The target was ribosome maturation factor RimM from Mesoplasma florum.

Target sequence: MENKNLLSIGKIVNTFGIKGAVKIALEKSIEVNDINGIKLLFIENTNNVIIPKQVESISMQKSHLVVYFKEHNHINEVEIFKGKKVKYLNDNDAFSIFYDLTYYSVVYNKQNGKVIETMFNGNHDLVKVLLENEEKAFWVPLVDVYTNNIDDESRIITLKNIEGLK

Starting binder sequence: MTVKELWEKLFKVAEAYEALYDAMEDFINSIEDEELREKLKEEHTKVLLELQKILIALLKYVLKEKAKEKAAQ

A model of the two together, with the target as the first chain:
Amino acid sequence: MENKNLLSIGKIVNTFGIKGAVKIALEKSIEVNDINGIKLLFIENTNNVIIPKQVESISMQKSHLVVYFKEHNHINEVEIFKGKKVKYLNDNDAFSIFYDLTYYSVVYNKQNGKVIETMFNGNHDLVKVLLENEEKAFWVPLVDVYTNNIDDESRIITLKNIEGLK
Amino acid sequence: MTVKELWEKLFKVAEAYEALYDAMEDFINSIEDEELREKLKEEHTKVLLELQKILIALLKYVLKEKAKEKAAQ
């Protein structure tokens, strides 16, 4: 299925007002840019089914999005959406995703560690890795020879073949 | 066709999609025969997952046309 490019922007955490707005707590990786052009959001139900909702108005209130949907005009109609994920087909202007690799853990041969520094050398991203039970950190290029997987959801990089980099 | 007209068409599709979802869920959830209810929930989910691929593709098309209009200004 081609659900690529739908961005999980957050979760509905409460209703807002008697006319049935909802408050959306944003995912921590999401930076808000220009939301004024958002016309359609998706509420994810069970089994990965998405339900489209037309946006009547959308604004930032402190650290939450406040959204009125065209389909709903009373709080009783939106109570059922509490706890649901909200997705958006991100265009260039509404949201930015920020993945800071220094918050990632690493795993190498069942040994745990962490990323303490990052850099870009003009060709590749590199991470400075400190493994448990080791005193020296070392640089690892994020390329296929050294990485089995980079999981952005769990923030874990699984490494391989790195003994020679130490 | 204008980007405004494309959005209007997309909204009609989205409205029909949501209306179908709501009506099917309401009826299926009212079925007392548990085995039939669960089977129909599965089949309905399969249909919805295919339909949402089309909805997403239509939305992608509208966004592409919006970007063309913005670039021409």

However plausible they sound, the structures and binding effects that follow were computed, not measured.

The first candidate was F11N/K70T. The binder's Phe11, on helix 1, rested against target Lys39, Leu40 and Gln54, while its Lys70, on helix 2, only grazed target Asp93. With F11N/K70T, the predicted association with the target seemed to deteriorate sharply. Asn11 hydrogen-bonded to Gln54 but gave up the other packing, Thr70 had no lasting partner, and several helix 2 contacts shifted. These changes did not single out a cause, and the starting design remained the current lead.

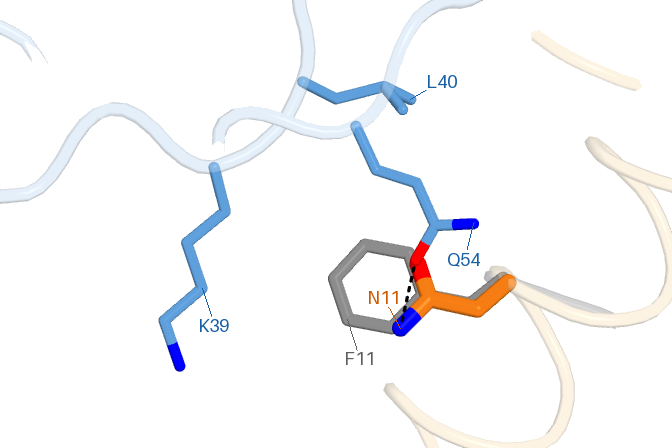
F11N is shown with the old side chain in gray, the new one in orange, and target Lys39, Leu40 and Gln54 in blue. Here and below, any dashes link polar atoms that lie close in one sampled model; some don't hold up in repeat predictions, and the text doesn't count them.

Next came Y17V/K66N. The binder's Tyr17 hydrogen-bonded to the backbone of target Ile50 and lay against Pro52, and its Lys66 brushed target Gly37 and Asp91. According to the structural model, Y17V/K66N greatly decreased binding, and it was dropped. Val17 still touched Pro52, but Asn66 held nothing steadily. Valine has neither tyrosine's reach nor its hydroxyl, so the lost bond to the target strand was the likelier cause.

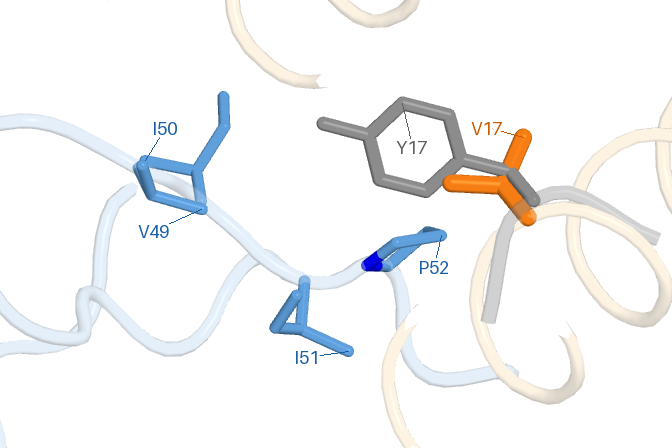
Y17V is shown beside target Val49, Ile50, Ile51 and Pro52.

K60R/L63N changed two helix 2 residues that both leaned on target Leu89. Grafting it onto the current lead improved the predicted grip on the target, and both replacements were carried forward. Arg60 kept the Leu89 contact and added a salt bridge to target Asp91, to which Asn63 also hydrogen-bonded. Giving that loop carboxylate a positive charge and a hydrogen-bond donor probably explained the gain, though neither replacement could claim it alone.

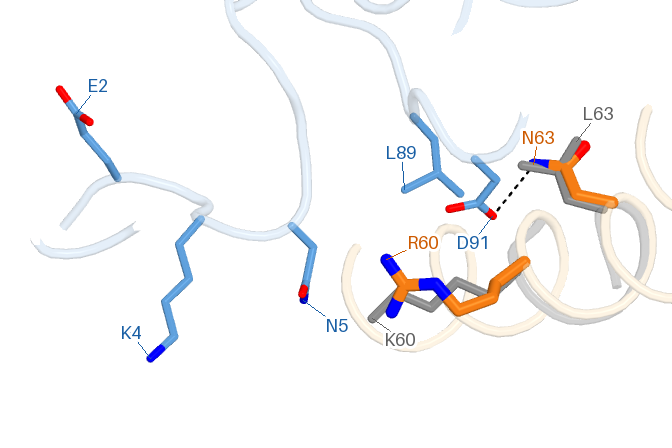
K60R/L63N is shown with target residues including Leu89 and Asp91.

In Q52Y/N63H, the outgoing Gln52 hydrogen-bonded to the backbone of target Asn48 and Ile50, and the outgoing Asn63 to target Asp91. It would seem that the pair left predicted affinity far lower, so the current lead stood. His63 preserved the bond to Asp91, whereas Tyr52 lay against target Asn3, Leu6 and Ile50 without the backbone bonds. A glutamine amide can both donate and accept along a strand, and aromatic packing was apparently a poor substitute.

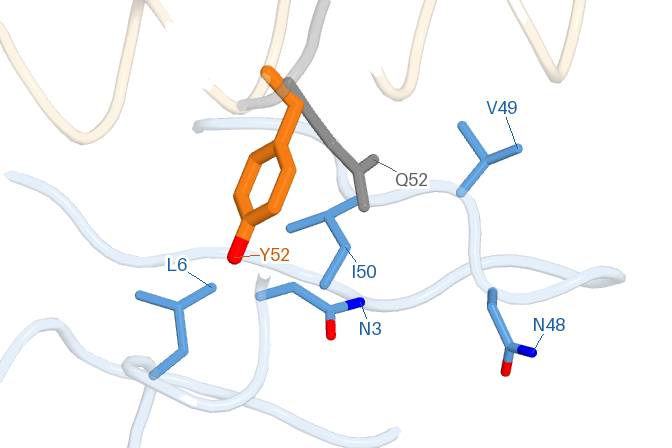
Q52Y is shown among target Asn3, Leu6, Asn48, Val49 and Ile50.

L49K/L59Q replaced two binder leucines: Leu49 touched target Asn48 and Val49, and Leu59 sat on target Leu40, Phe42 and Leu89. With these replacements, the modelled association seemed to weaken slightly, and neither was kept. Lys49 traded its packing for a hydrogen bond to the backbone of target Asn47, while Gln59 retained all of leucine's neighbours. Either the lost packing or a polar amide on a greasy patch could have accounted for the small cost.

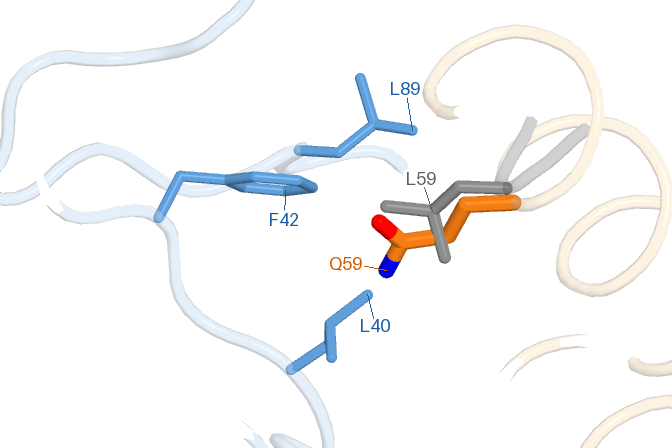
L59Q is shown against target Leu40, Phe42 and Leu89.

The next candidate was W7Q/K66V. The binder's Trp7 lay against target Lys39, and its Lys66 just skimmed target Gly37. According to the structural model, the pair decreased binding a little, leaving the current lead in place. Neither new side chain made a lasting contact. An indole ring can cover the aliphatic stretch of a lysine, and losing that cover plausibly mattered.

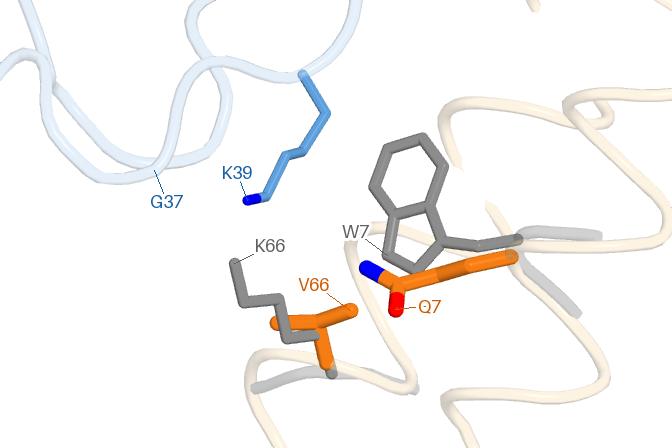
W7Q/K66V is shown near target Gly37 and Lys39.

E15S/Y21V fell entirely on helix 1. Glu15 hydrogen-bonded to target Gln54, while Tyr21 bonded to target Asn45 and covered Val49 and Ile51. Grafting the pair onto the current lead left its predicted grip about the same, and it was not adopted. Ser15 maintained the Gln54 bond, and Val21 touched only Ile51. This suggested that tyrosine's ring and its bond to Asn45 were dispensable.

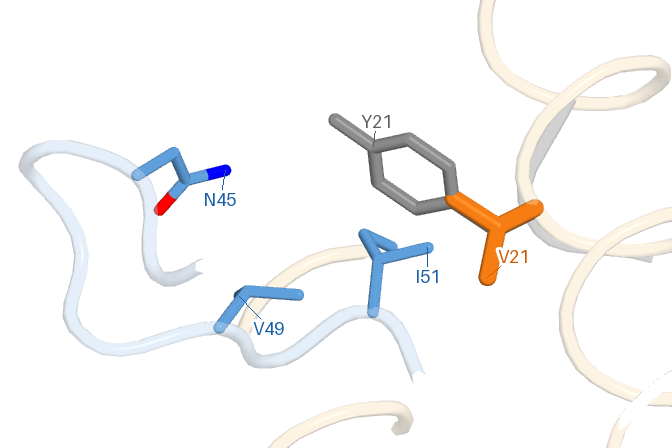
Y21V is shown with target Asn45, Val49 and Ile51.

F11V/L49I revisited the binder's Phe11, which lay on target Lys39, Leu40 and Gln54, and its Leu49, on target Asn48 and Val49. It would seem that this left computed affinity roughly where it was, so the current lead stayed. Ile49 reproduced leucine's contacts, as one might expect of an isomer. Val11 reached only Gln54, which implied that position 11 did not require an aromatic ring.

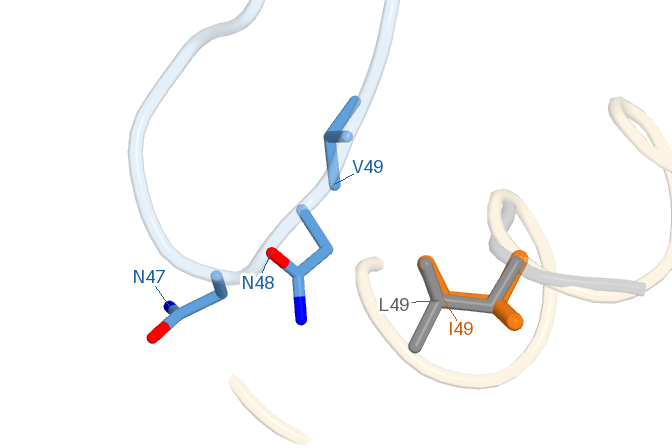
L49I is shown beside target Asn47, Asn48 and Val49.

Then came Y21W/R60N. The binder's Tyr21 contacted target Asn45, Val49 and Ile51, and its Arg60 rested on target Leu89 while pairing with Asp91. With Y21W/R60N, the predicted association seemed to deteriorate severely, and the candidate was set aside. Trp21 spread over target Asn45, Val49, Ile50 and Ile51. Asn60 bonded to target Asn5 but let go of Leu89 and Asp91, although the binder's Lys66 picked up a salt bridge to that aspartate. The shorter reach at position 60 was a likely cause, but the bulk of tryptophan could not be excluded.

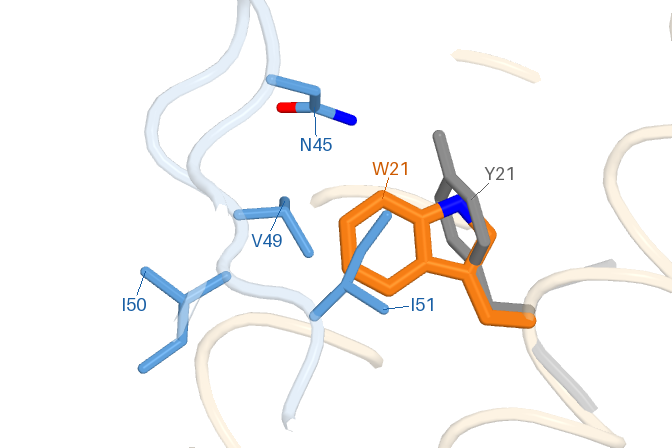
Y21W is shown against target Asn45, Val49, Ile50 and Ile51.

F11S/Y21M replaced two helix 1 aromatics, Phe11 by target Lys39, Leu40 and Gln54, and Tyr21 by target Asn45, Val49 and Ile51. According to the structural model, it left binding essentially unaffected, and it was not carried forward. Ser11 hydrogen-bonded to Gln54, and Met21 covered Val49 and Ile51, where a flexible nonpolar chain apparently sufficed. The binder's Tyr17 also lost its backbone bond here, so that bond alone probably did not explain the earlier result with Y17V/K66N.

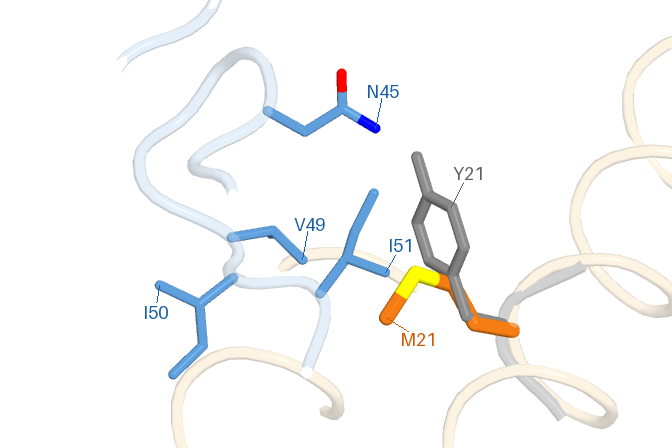
Y21M is shown with target Asn45, Val49, Ile50 and Ile51.

F11N/Q52L changed the same Phe11, along with Gln52, the binder's link to the backbone of target Asn48 and Ile50. It would seem that the pair left predicted affinity much lower, and it was discarded. Asn11 again bonded to target Gln54, while Leu52 touched target Phe42 and Ile50 but could form no side-chain hydrogen bonds. That fitted a need for glutamine at 52, though Asn11 had also appeared in an earlier steep decline, so the blame could not be divided.

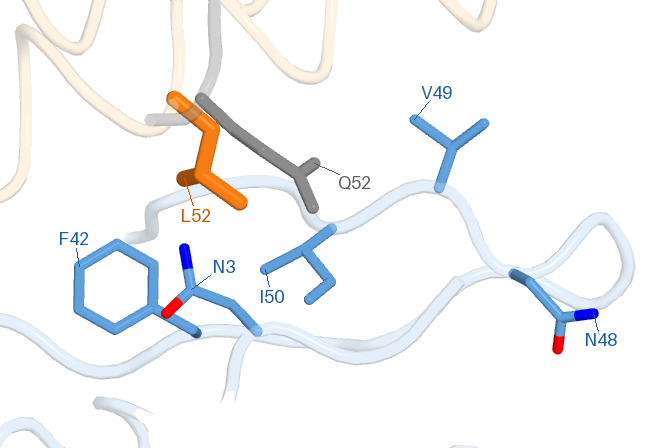
Q52L is shown among target Asn3, Phe42, Asn48, Val49 and Ile50.

For E18T/K41E, the binder's Glu18 touched target Ile51 and formed a salt bridge with Lys53, but also sat near the like-charged target Glu71. Its Lys41 had no regular partner. Grafting the pair onto the current lead slightly improved its modelled grip, and both replacements were kept. Thr18 only brushed target Ile51 and Pro52, and Glu41 made no lasting contact. Relief of the repulsion from Glu71 may have outweighed the lost salt bridge, although a longer-range effect of the charge reversal at 41 remained possible.

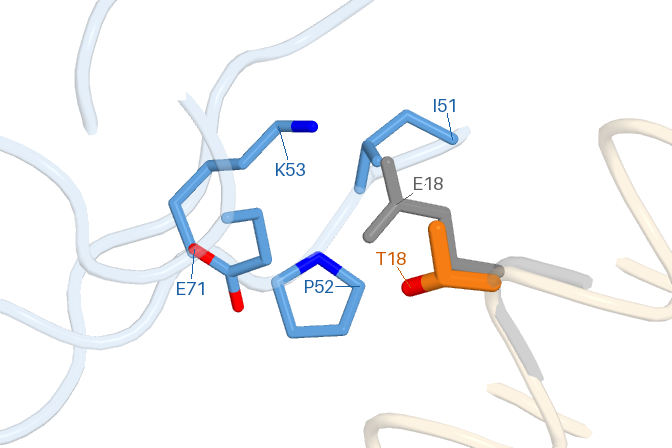
E18T is shown near target Ile51, Pro52, Lys53 and Glu71.

L48F/K66E altered helix 2, where Leu48 sat on target Val49 and Lys66 made only glancing contact with target Gly37 and Lys39. With L48F/K66E, the computed association seemed to improve slightly, and this became the current lead. Phe48 stayed on Val49, and Glu66 formed a salt bridge with Lys39. Turning a like charge into an opposite one was a plausible benefit, and the broader face of phenylalanine may have contributed.

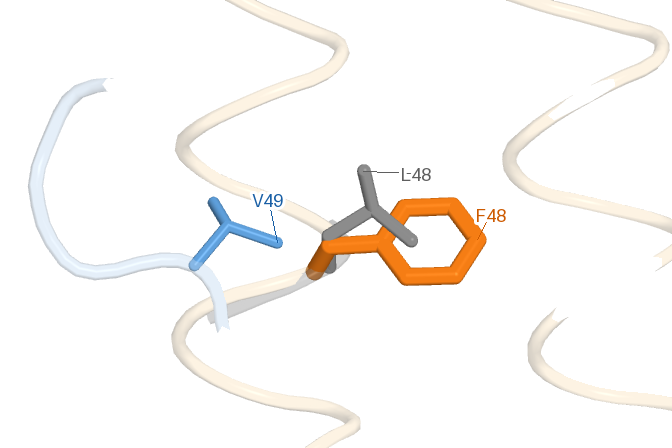
L48F is shown against target Val49.

In E15N/V47L, the binder's Glu15 hydrogen-bonded to target Gln54, and its Val47 had no persistent contact with the target. According to the structural model, the pair left binding about the same, and the current lead was retained. Asn15 kept the bond, and Leu47 likewise stayed out of the interface. As with serine earlier, another polar partner for Gln54 seemed to be enough.

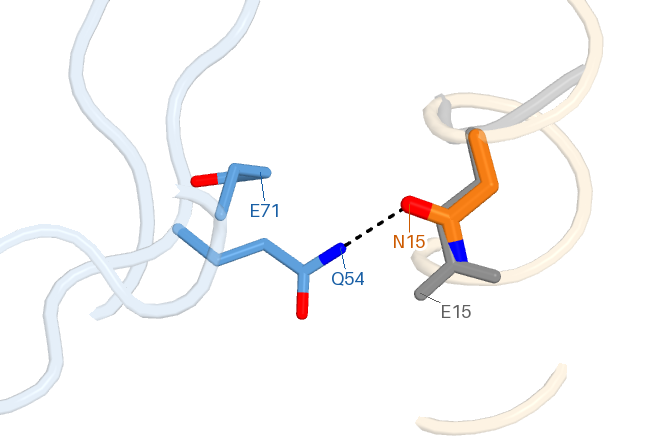
E15N is shown beside target Gln54 and Glu71.

F11Q/R60H replaced the binder's Phe11, still on target Lys39, Leu40 and Gln54, and its Arg60, which by then engaged target Leu89, Asp91 and the backbone of Lys4. Grafting it onto the current lead left the predicted grip largely unchanged, and it was not taken up. Gln11 hydrogen-bonded to Gln54, while His60 touched target Met1 and hydrogen-bonded to Asp91. Unlike asparagine, histidine still reached the aspartate, which may be why it was tolerated.

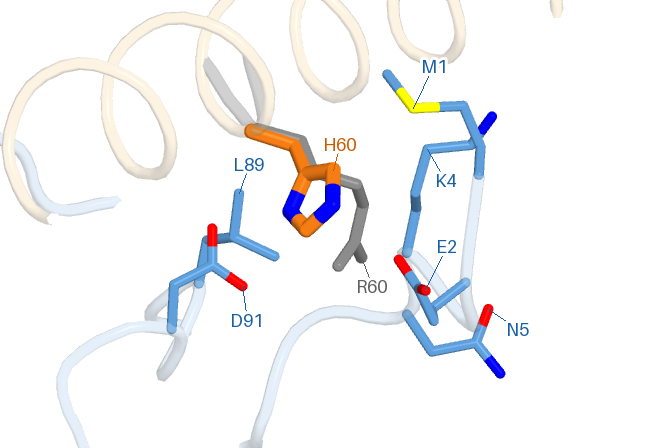
R60H is shown with target residues including Met1, Lys4, Leu89 and Asp91.

The best design overall therefore carried E18T/K41E/L48F/K60R/L63N/K66E. Its predicted binding ranked far above that of the starting design, and its interface was modelled with confidence.

Final binder sequence: MTVKELWEKLFKVAEAYTALYDAMEDFINSIEDEELREKLEEEHTKVFLELQKILIALLRYVNKEEAKEKAAQ

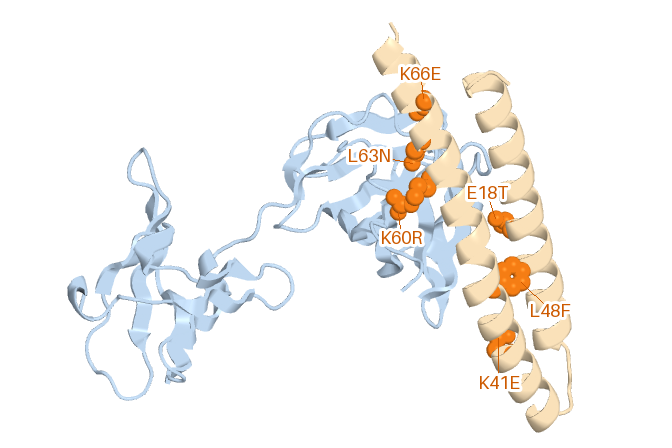
The whole final complex is shown with the target in pale blue, the binder in pale orange, and the side chains that differ from the start as orange spheres.

So what did this target want from a binder? The predictions favored Gln52 and Tyr17, which reached the target backbone at Ile50 and, for the glutamine, Asn48. Every candidate that replaced either fared far worse, though always with a second replacement alongside. Around them, the predictions favored nonpolar cover: binder Phe48 and leucine or isoleucine at 49 over target Val49, binder Leu59 on target Leu40, Phe42 and Leu89, and binder Trp7 along target Lys39.

They also favored answering the target's charges, with arginine or histidine at binder position 60 and asparagine at 63 for target Asp91 and, more modestly, glutamate at 66 for target Lys39 and a neutral residue at 18 near target Glu71. Binder position 15 accepted several polar side chains, 21 accepted valine or methionine, and 11 accepted valine, serine or glutamine. Asparagine at 11 appeared only in much poorer candidates, for reasons the contacts did not explain. Beyond that caution, the predictions argued against trading backbone hydrogen bonds for packing alone, shortening Tyr17, and combining tryptophan at 21 with a side chain at 60 too short to reach target Asp91.